The target is a type II toxin-antitoxin system HicB family antitoxin from Herbaspirillum.

Target sequence: MELLLAIQKDENSVFGVTVPAIEGCFSWGDTLEEAVKNARDAIEMHLDATLEIGGEIGIANVELDEVKRNFENAHFVFIEIDDRKVDRSPERINISVPRFVLNKIDDYVETRHESRSGFLARAALRTISEESDIDNTTHAPA

Starting antibody Fv, with each chain numbered sequentially: VH: EVQLQQSGADLVKPGASVKLSCTASGFTITSQFIHWVKQRPEQGLEWIGRIIPKTGSTKYDPKFQGKATITTDTSSNTAYLQLSSLTSEDTAVYYCASRGLIKWQRFDYWGQGTSVTVSS VL: DIQMTQSPASLSASVGETVTITCRASGNIFKVLAWYQQKQGKSPQLLVYSASKLADGVPSRFSGSGSGTQYSLKINSLQPEDFGSYYCQHMNFLSVTFGGGTKLEIK

All structures and binding effects described here are computed, and none has been measured.

## Candidate 1

In terms of predicted binding, heavy-chain R99K with light-chain F30Q is a step backward from the starting design. The first mutation keeps a positive charge in CDR-H3, and the second replaces an aromatic ring in CDR-L1 with a polar amide. Neither design docks reliably, so contacts cannot explain the difference.

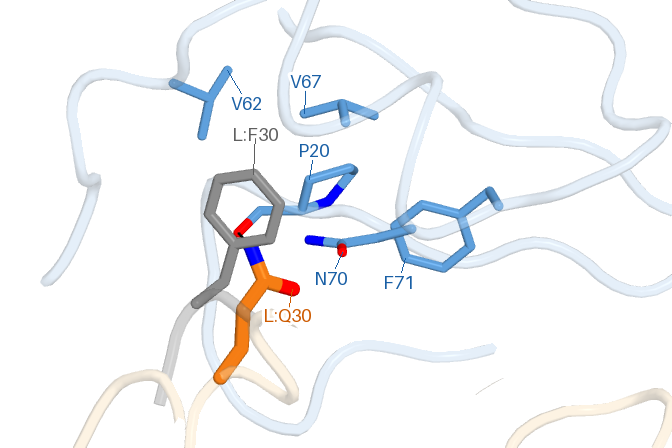
Light-chain F30Q near target Pro20, Val62, Val67 and Phe71, with the old side chain gray, the new one orange and target residues blue. In every panel, a dashed line is a polar contact in that particular model; the text counts only contacts that most of the models share.

## Candidate 2

The variant with heavy-chain R99Q, L101F and Q105E and light-chain V32T is predicted to lose affinity. CDR-H3 gives up a positive charge and gains a negative one, but with the pose still uncertain, the cause is unclear. The starting design stays.

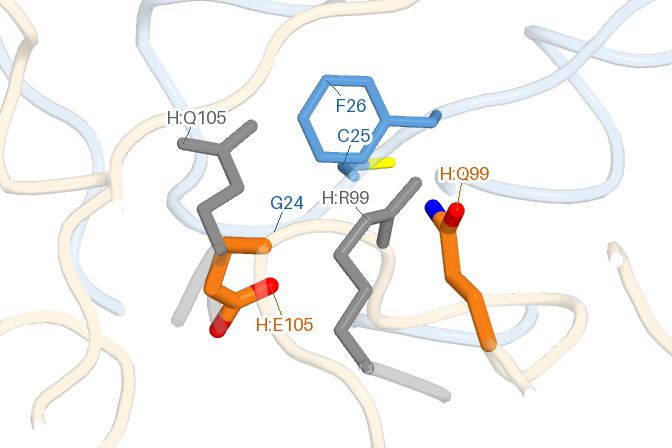
Heavy-chain Q105E and R99Q near target Gly24, Cys25 and Phe26.

## Candidate 3

With heavy-chain Q105L, predicted affinity goes up. The model now settles on a pose, in which the new leucine rests against target Phe26. Leucine probably suits that aromatic ring better than polar glutamine does. This becomes the best design so far.

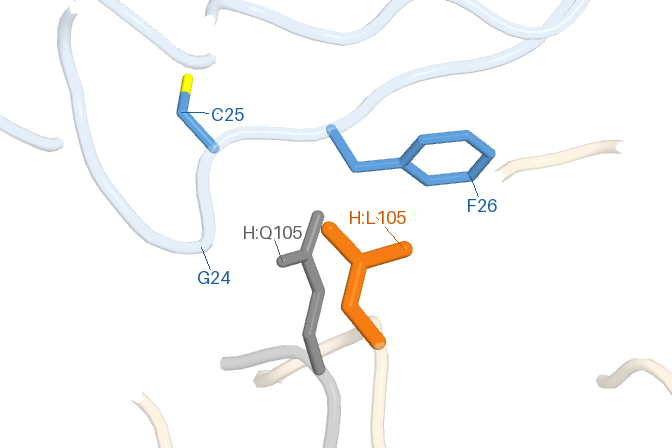
Heavy-chain Q105L beside target Gly24, Cys25 and Phe26.

## Candidate 4

For predicted binding, heavy-chain I102N, W104F and L105I together are a large step backward from the best design so far. Ile102 and Trp104 have no stable target contacts to lose, whereas Leu105 touches target Phe26. The pose becomes uncertain. Isoleucine is equally hydrophobic but branches nearer the backbone, so shape may matter, though the other mutations could be responsible.

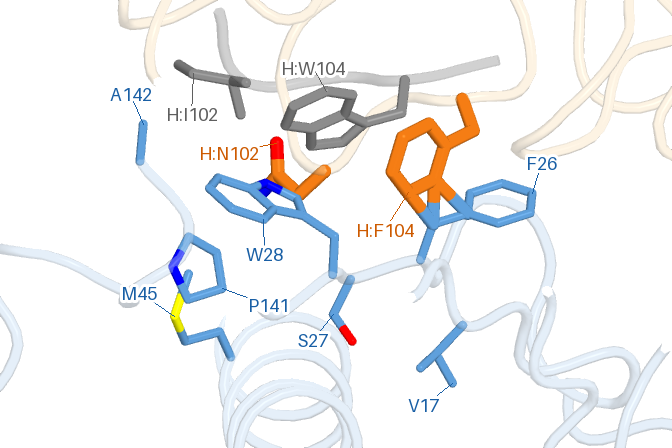
Heavy-chain W104F and I102N with target Phe26, Trp28 and Met45.

## Candidate 5

The heavy-chain T58N variant is predicted to keep about the same affinity. In CDR-H2, Thr58 only grazes target Asn12, and asparagine makes no lasting contact. The pose shifts: heavy-chain Ser57 moves from target Asn12 to Ser13, and heavy-chain Thr55 leaves target Val14. This edge of the interface seems adaptable. The mutation is not kept.

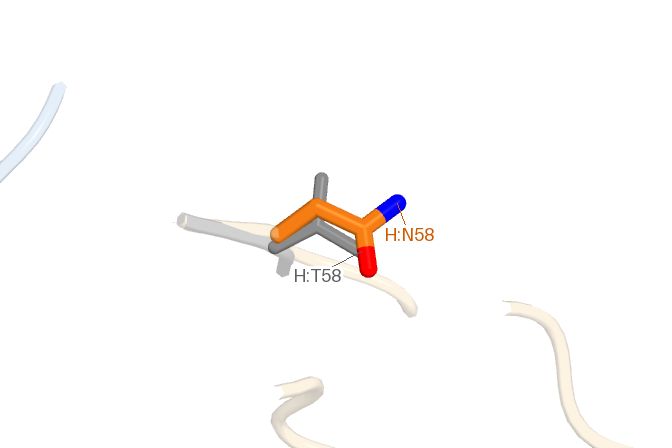
Heavy-chain T58N, with the old binder laid onto the new pose and no target residue close enough to draw.

## Candidate 6

With heavy-chain R50E, T58P and I102V and light-chain F30L, predicted affinity falls sharply, and no reliable pose remains. Heavy-chain Arg50 forms a salt bridge with target Asp10, which glutamate would be expected to repel. Light-chain Phe30 lies against target Pro20, Val62, Glu66, Val67 and Phe71, a mostly hydrophobic patch that leucine may fill less well. Either change could contribute, as could the proline.

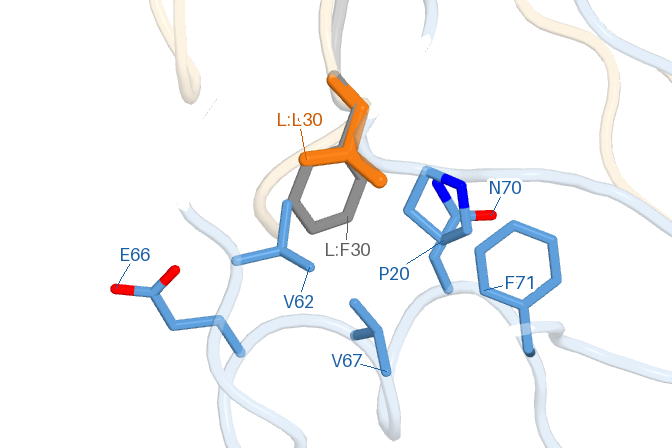
Light-chain F30L, laid onto the earlier design's pose, near target Pro20, Val62, Val67 and Phe71.

## Candidate 7

In predicted binding, heavy-chain T55N and L105N with light-chain K31R fall behind the best design so far. The original residues touch target Val14, Phe26 and Glu23, respectively, and the variant has no dependable pose. Arginine preserves the charge beside Glu23, so the likelier trouble is placing polar asparagines against hydrophobic partners.

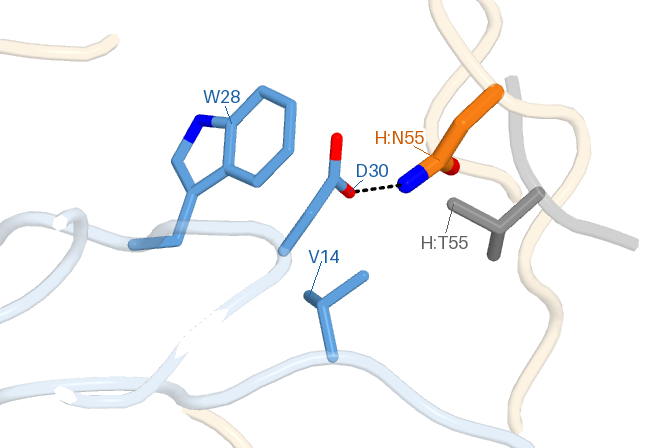
Heavy-chain T55N near target Val14, Trp28 and Asp30.

## Candidate 8

The variant with heavy-chain R99Q, L101N and K103Y is predicted to gain a great deal of affinity. Position 99 still just brushes target Phe26, and position 101 still has no stable contact. Lys103 has none either, but Tyr103 pairs its backbone with that of target Phe26, as neighboring beta strands do. It also leans on target Ala42 and Met45 and makes a backbone hydrogen bond to His46.

Elsewhere, heavy-chain Thr55 moves from target Val14 to Trp28, and hydrogen bonds form from heavy-chain Thr58 to target Asn12 and from light-chain Ser50 to target Glu23. The contacts point toward Tyr103, although its effect is not isolated. All three mutations carry forward.

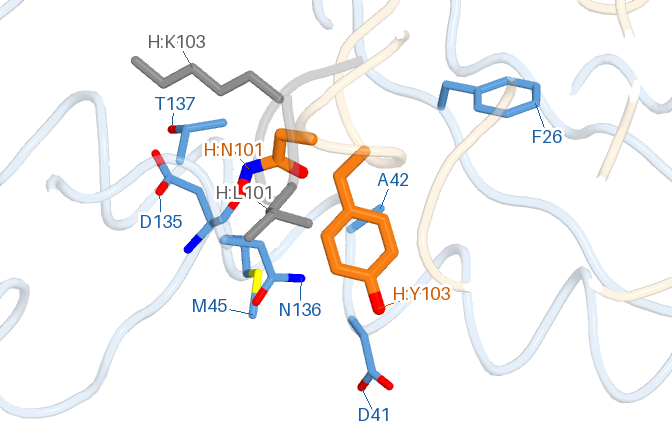
Heavy-chain K103Y and L101N near target Phe26, Ala42 and Met45, with the old binder laid onto the new pose.

## Candidate 9

With light-chain M91Q, predicted affinity drops steeply. Neither residue at this CDR-L3 position holds a target contact, so the effect is probably indirect. Heavy-chain Trp104 leaves target His46, and hydrogen bonds from heavy-chain Leu105 to target Gly24 and from light-chain Ser50 to target Glu23 disappear. Heavy-chain Asn101 gains one to target Trp28, but the candidate is set aside.

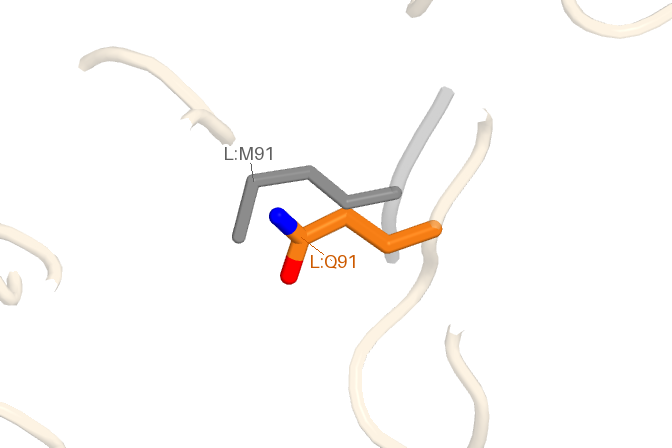
Light-chain M91Q, with no target residue close enough to draw.

## Candidate 10

In terms of predicted binding, heavy-chain W104F with L105G is a major setback. Trp104 rests on target His46, while its replacement touches Thr18, Gly24 and Phe26 and takes over the backbone bond to Gly24 from Leu105. Gly105 makes no stable contact. Heavy-chain Tyr103 loses its backbone pairing with target Phe26, and CDR-H2 loses its hydrogen bonds to target Asn12. Flexible glycine, with no side chain to cover Phe26, may let the loop slip out of register.

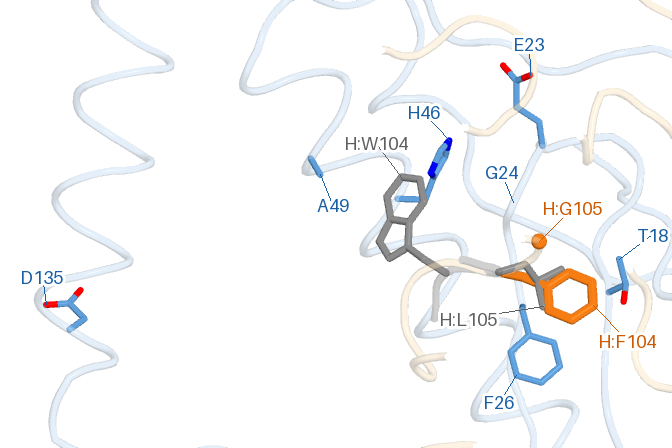
Heavy-chain W104F and L105G near target Thr18, Gly24, Phe26 and His46.

## Candidate 11

The variant with heavy-chain I102E and W104F and light-chain G27A and M91Q is predicted to gain affinity. Glu102 has less contact with target Phe26 than isoleucine does, Phe104 lets go of target His46, and Ala27 skims target Arg69 instead of Asn70. Gln91 makes no steady contact. Heavy-chain Thr55 regains target Val14, and light-chain Asn92 meets target Gln8.

The same two hydrogen bonds vanish as in candidate 9, and the contacts do not readily explain the gain. M91Q is unfavorable alone yet tolerated here, so context matters. All four mutations are kept.

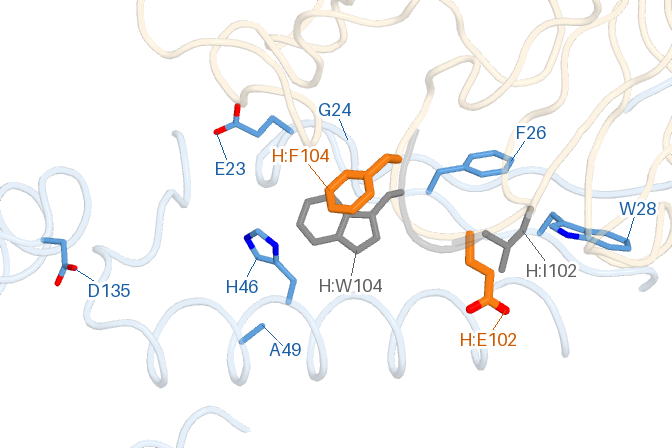
Heavy-chain I102E and W104F near target Gly24, Phe26, Trp28 and His46.

## Candidate 12

With heavy-chain T55V and Y103L, predicted affinity rises. Val55 keeps the contact with target Trp28 but not Val14, and swapping a hydroxyl for a methyl plausibly suits the aromatic surface. Leu103 gives up target Met45 but retains Ala42 and the backbone pairing with Phe26, so that pairing needs no aromatic ring.

Heavy-chain Phe104 now reaches target Glu23 and Cys25, and light-chain Ala27 settles against target Arg69. Among the contacts lost is a potentially repulsive one between light-chain Asp1 and target Glu72. Both mutations join the best design so far.

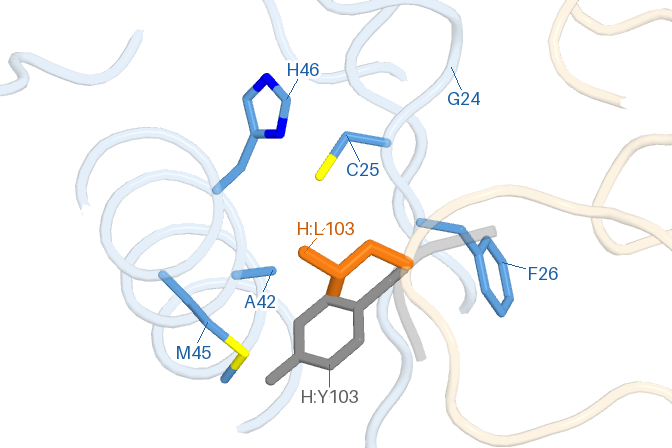
Heavy-chain Y103L near target Phe26, Ala42, Met45 and His46.

## Candidate 13

For predicted binding, heavy-chain F33M with light-chain I29D and F30R is far behind the best design so far. Phe33 in CDR-H1 sits against target Phe26 and Trp28, Ile29 grazes target Asn70, and Phe30 covers the patch around target Val67. The variant docks uncertainly. Removing two interface rings and putting charges by a hydrophobic patch are both plausible causes.

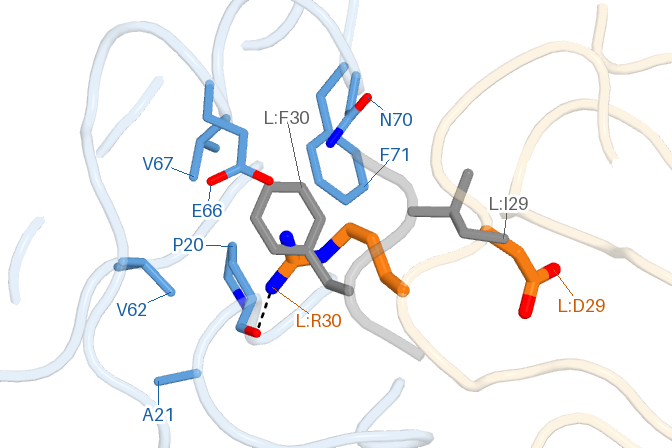
Light-chain F30R and I29D near target Pro20, Val62, Val67, Asn70 and Phe71.

## Candidate 14

The variant with heavy-chain R50N and light-chain K53R and F93Y is predicted to lose much of its affinity, and its pose is unreliable. Asparagine cannot reproduce the salt bridge from Arg50 to target Asp10, whereas arginine could in principle keep the one from Lys53 to target Glu23. Phe93 nestles among target Gln8, Asp10, Val14, Phe15, Gly16 and Phe26, where an added hydroxyl may not fit. The separate effects are unknown.

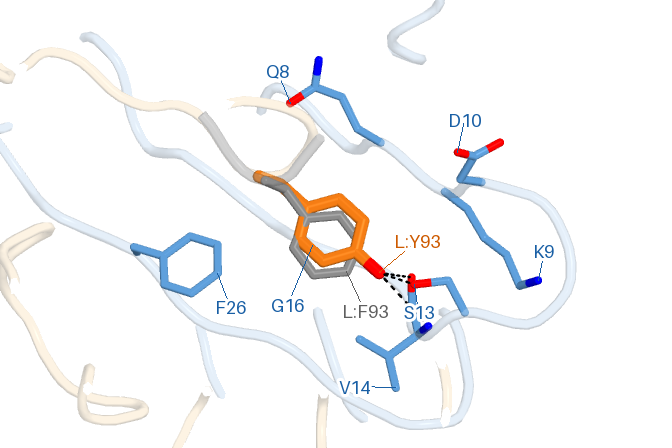
Light-chain F93Y among target Gln8, Asp10, Val14, Gly16 and Phe26.

## What the predictions favor

Candidate 12 is the best design overall, predicted to bind far better than the start and with a confidently modelled interface. It carries heavy-chain T55V, R99Q, L101N, I102E, Y103L, W104F and Q105L, plus light-chain G27A and M91Q.

Final sequence: VH: EVQLQQSGADLVKPGASVKLSCTASGFTITSQFIHWVKQRPEQGLEWIGRIIPKVGSTKYDPKFQGKATITTDTSSNTAYLQLSSLTSEDTAVYYCASQGNELFLRFDYWGQGTSVTVSS VL: DIQMTQSPASLSASVGETVTITCRASANIFKVLAWYQQKQGKSPQLLVYSASKLADGVPSRFSGSGSGTQYSLKINSLQPEDFGSYYCQHQNFLSVTFGGGTKLEIK

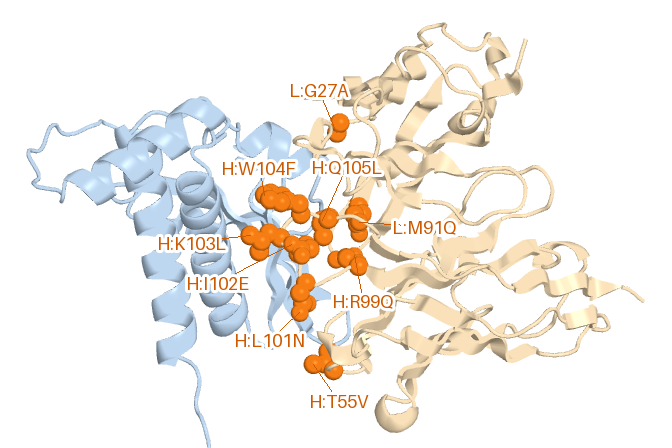
The final complex, with the target pale blue, the binder pale orange and side chains that differ from the start as orange spheres.

The predictions favor hydrophobic cover for target Phe26 and Trp28, supplied by heavy-chain Phe33, Ile52, Val55 and Leu105. Leucine at 105 has the most direct support, since it helps as a single mutation. Heavy-chain position 103 does well with tyrosine or leucine, its backbone paired with target Phe26 and its side chain against Ala42.

On the light chain, they favor phenylalanines at 30 and 93, for the target patches around Val67 and Gly16. Positive charges at heavy-chain 50 and light-chain 53 complement target Asp10 and Glu23.

Designs fare worse in the predictions when they replace those phenylalanines, remove heavy-chain Arg50, or put glycine, isoleucine or a polar residue in place of heavy-chain Leu105. Those changes all come alongside others, so each is a caution that remains untested alone.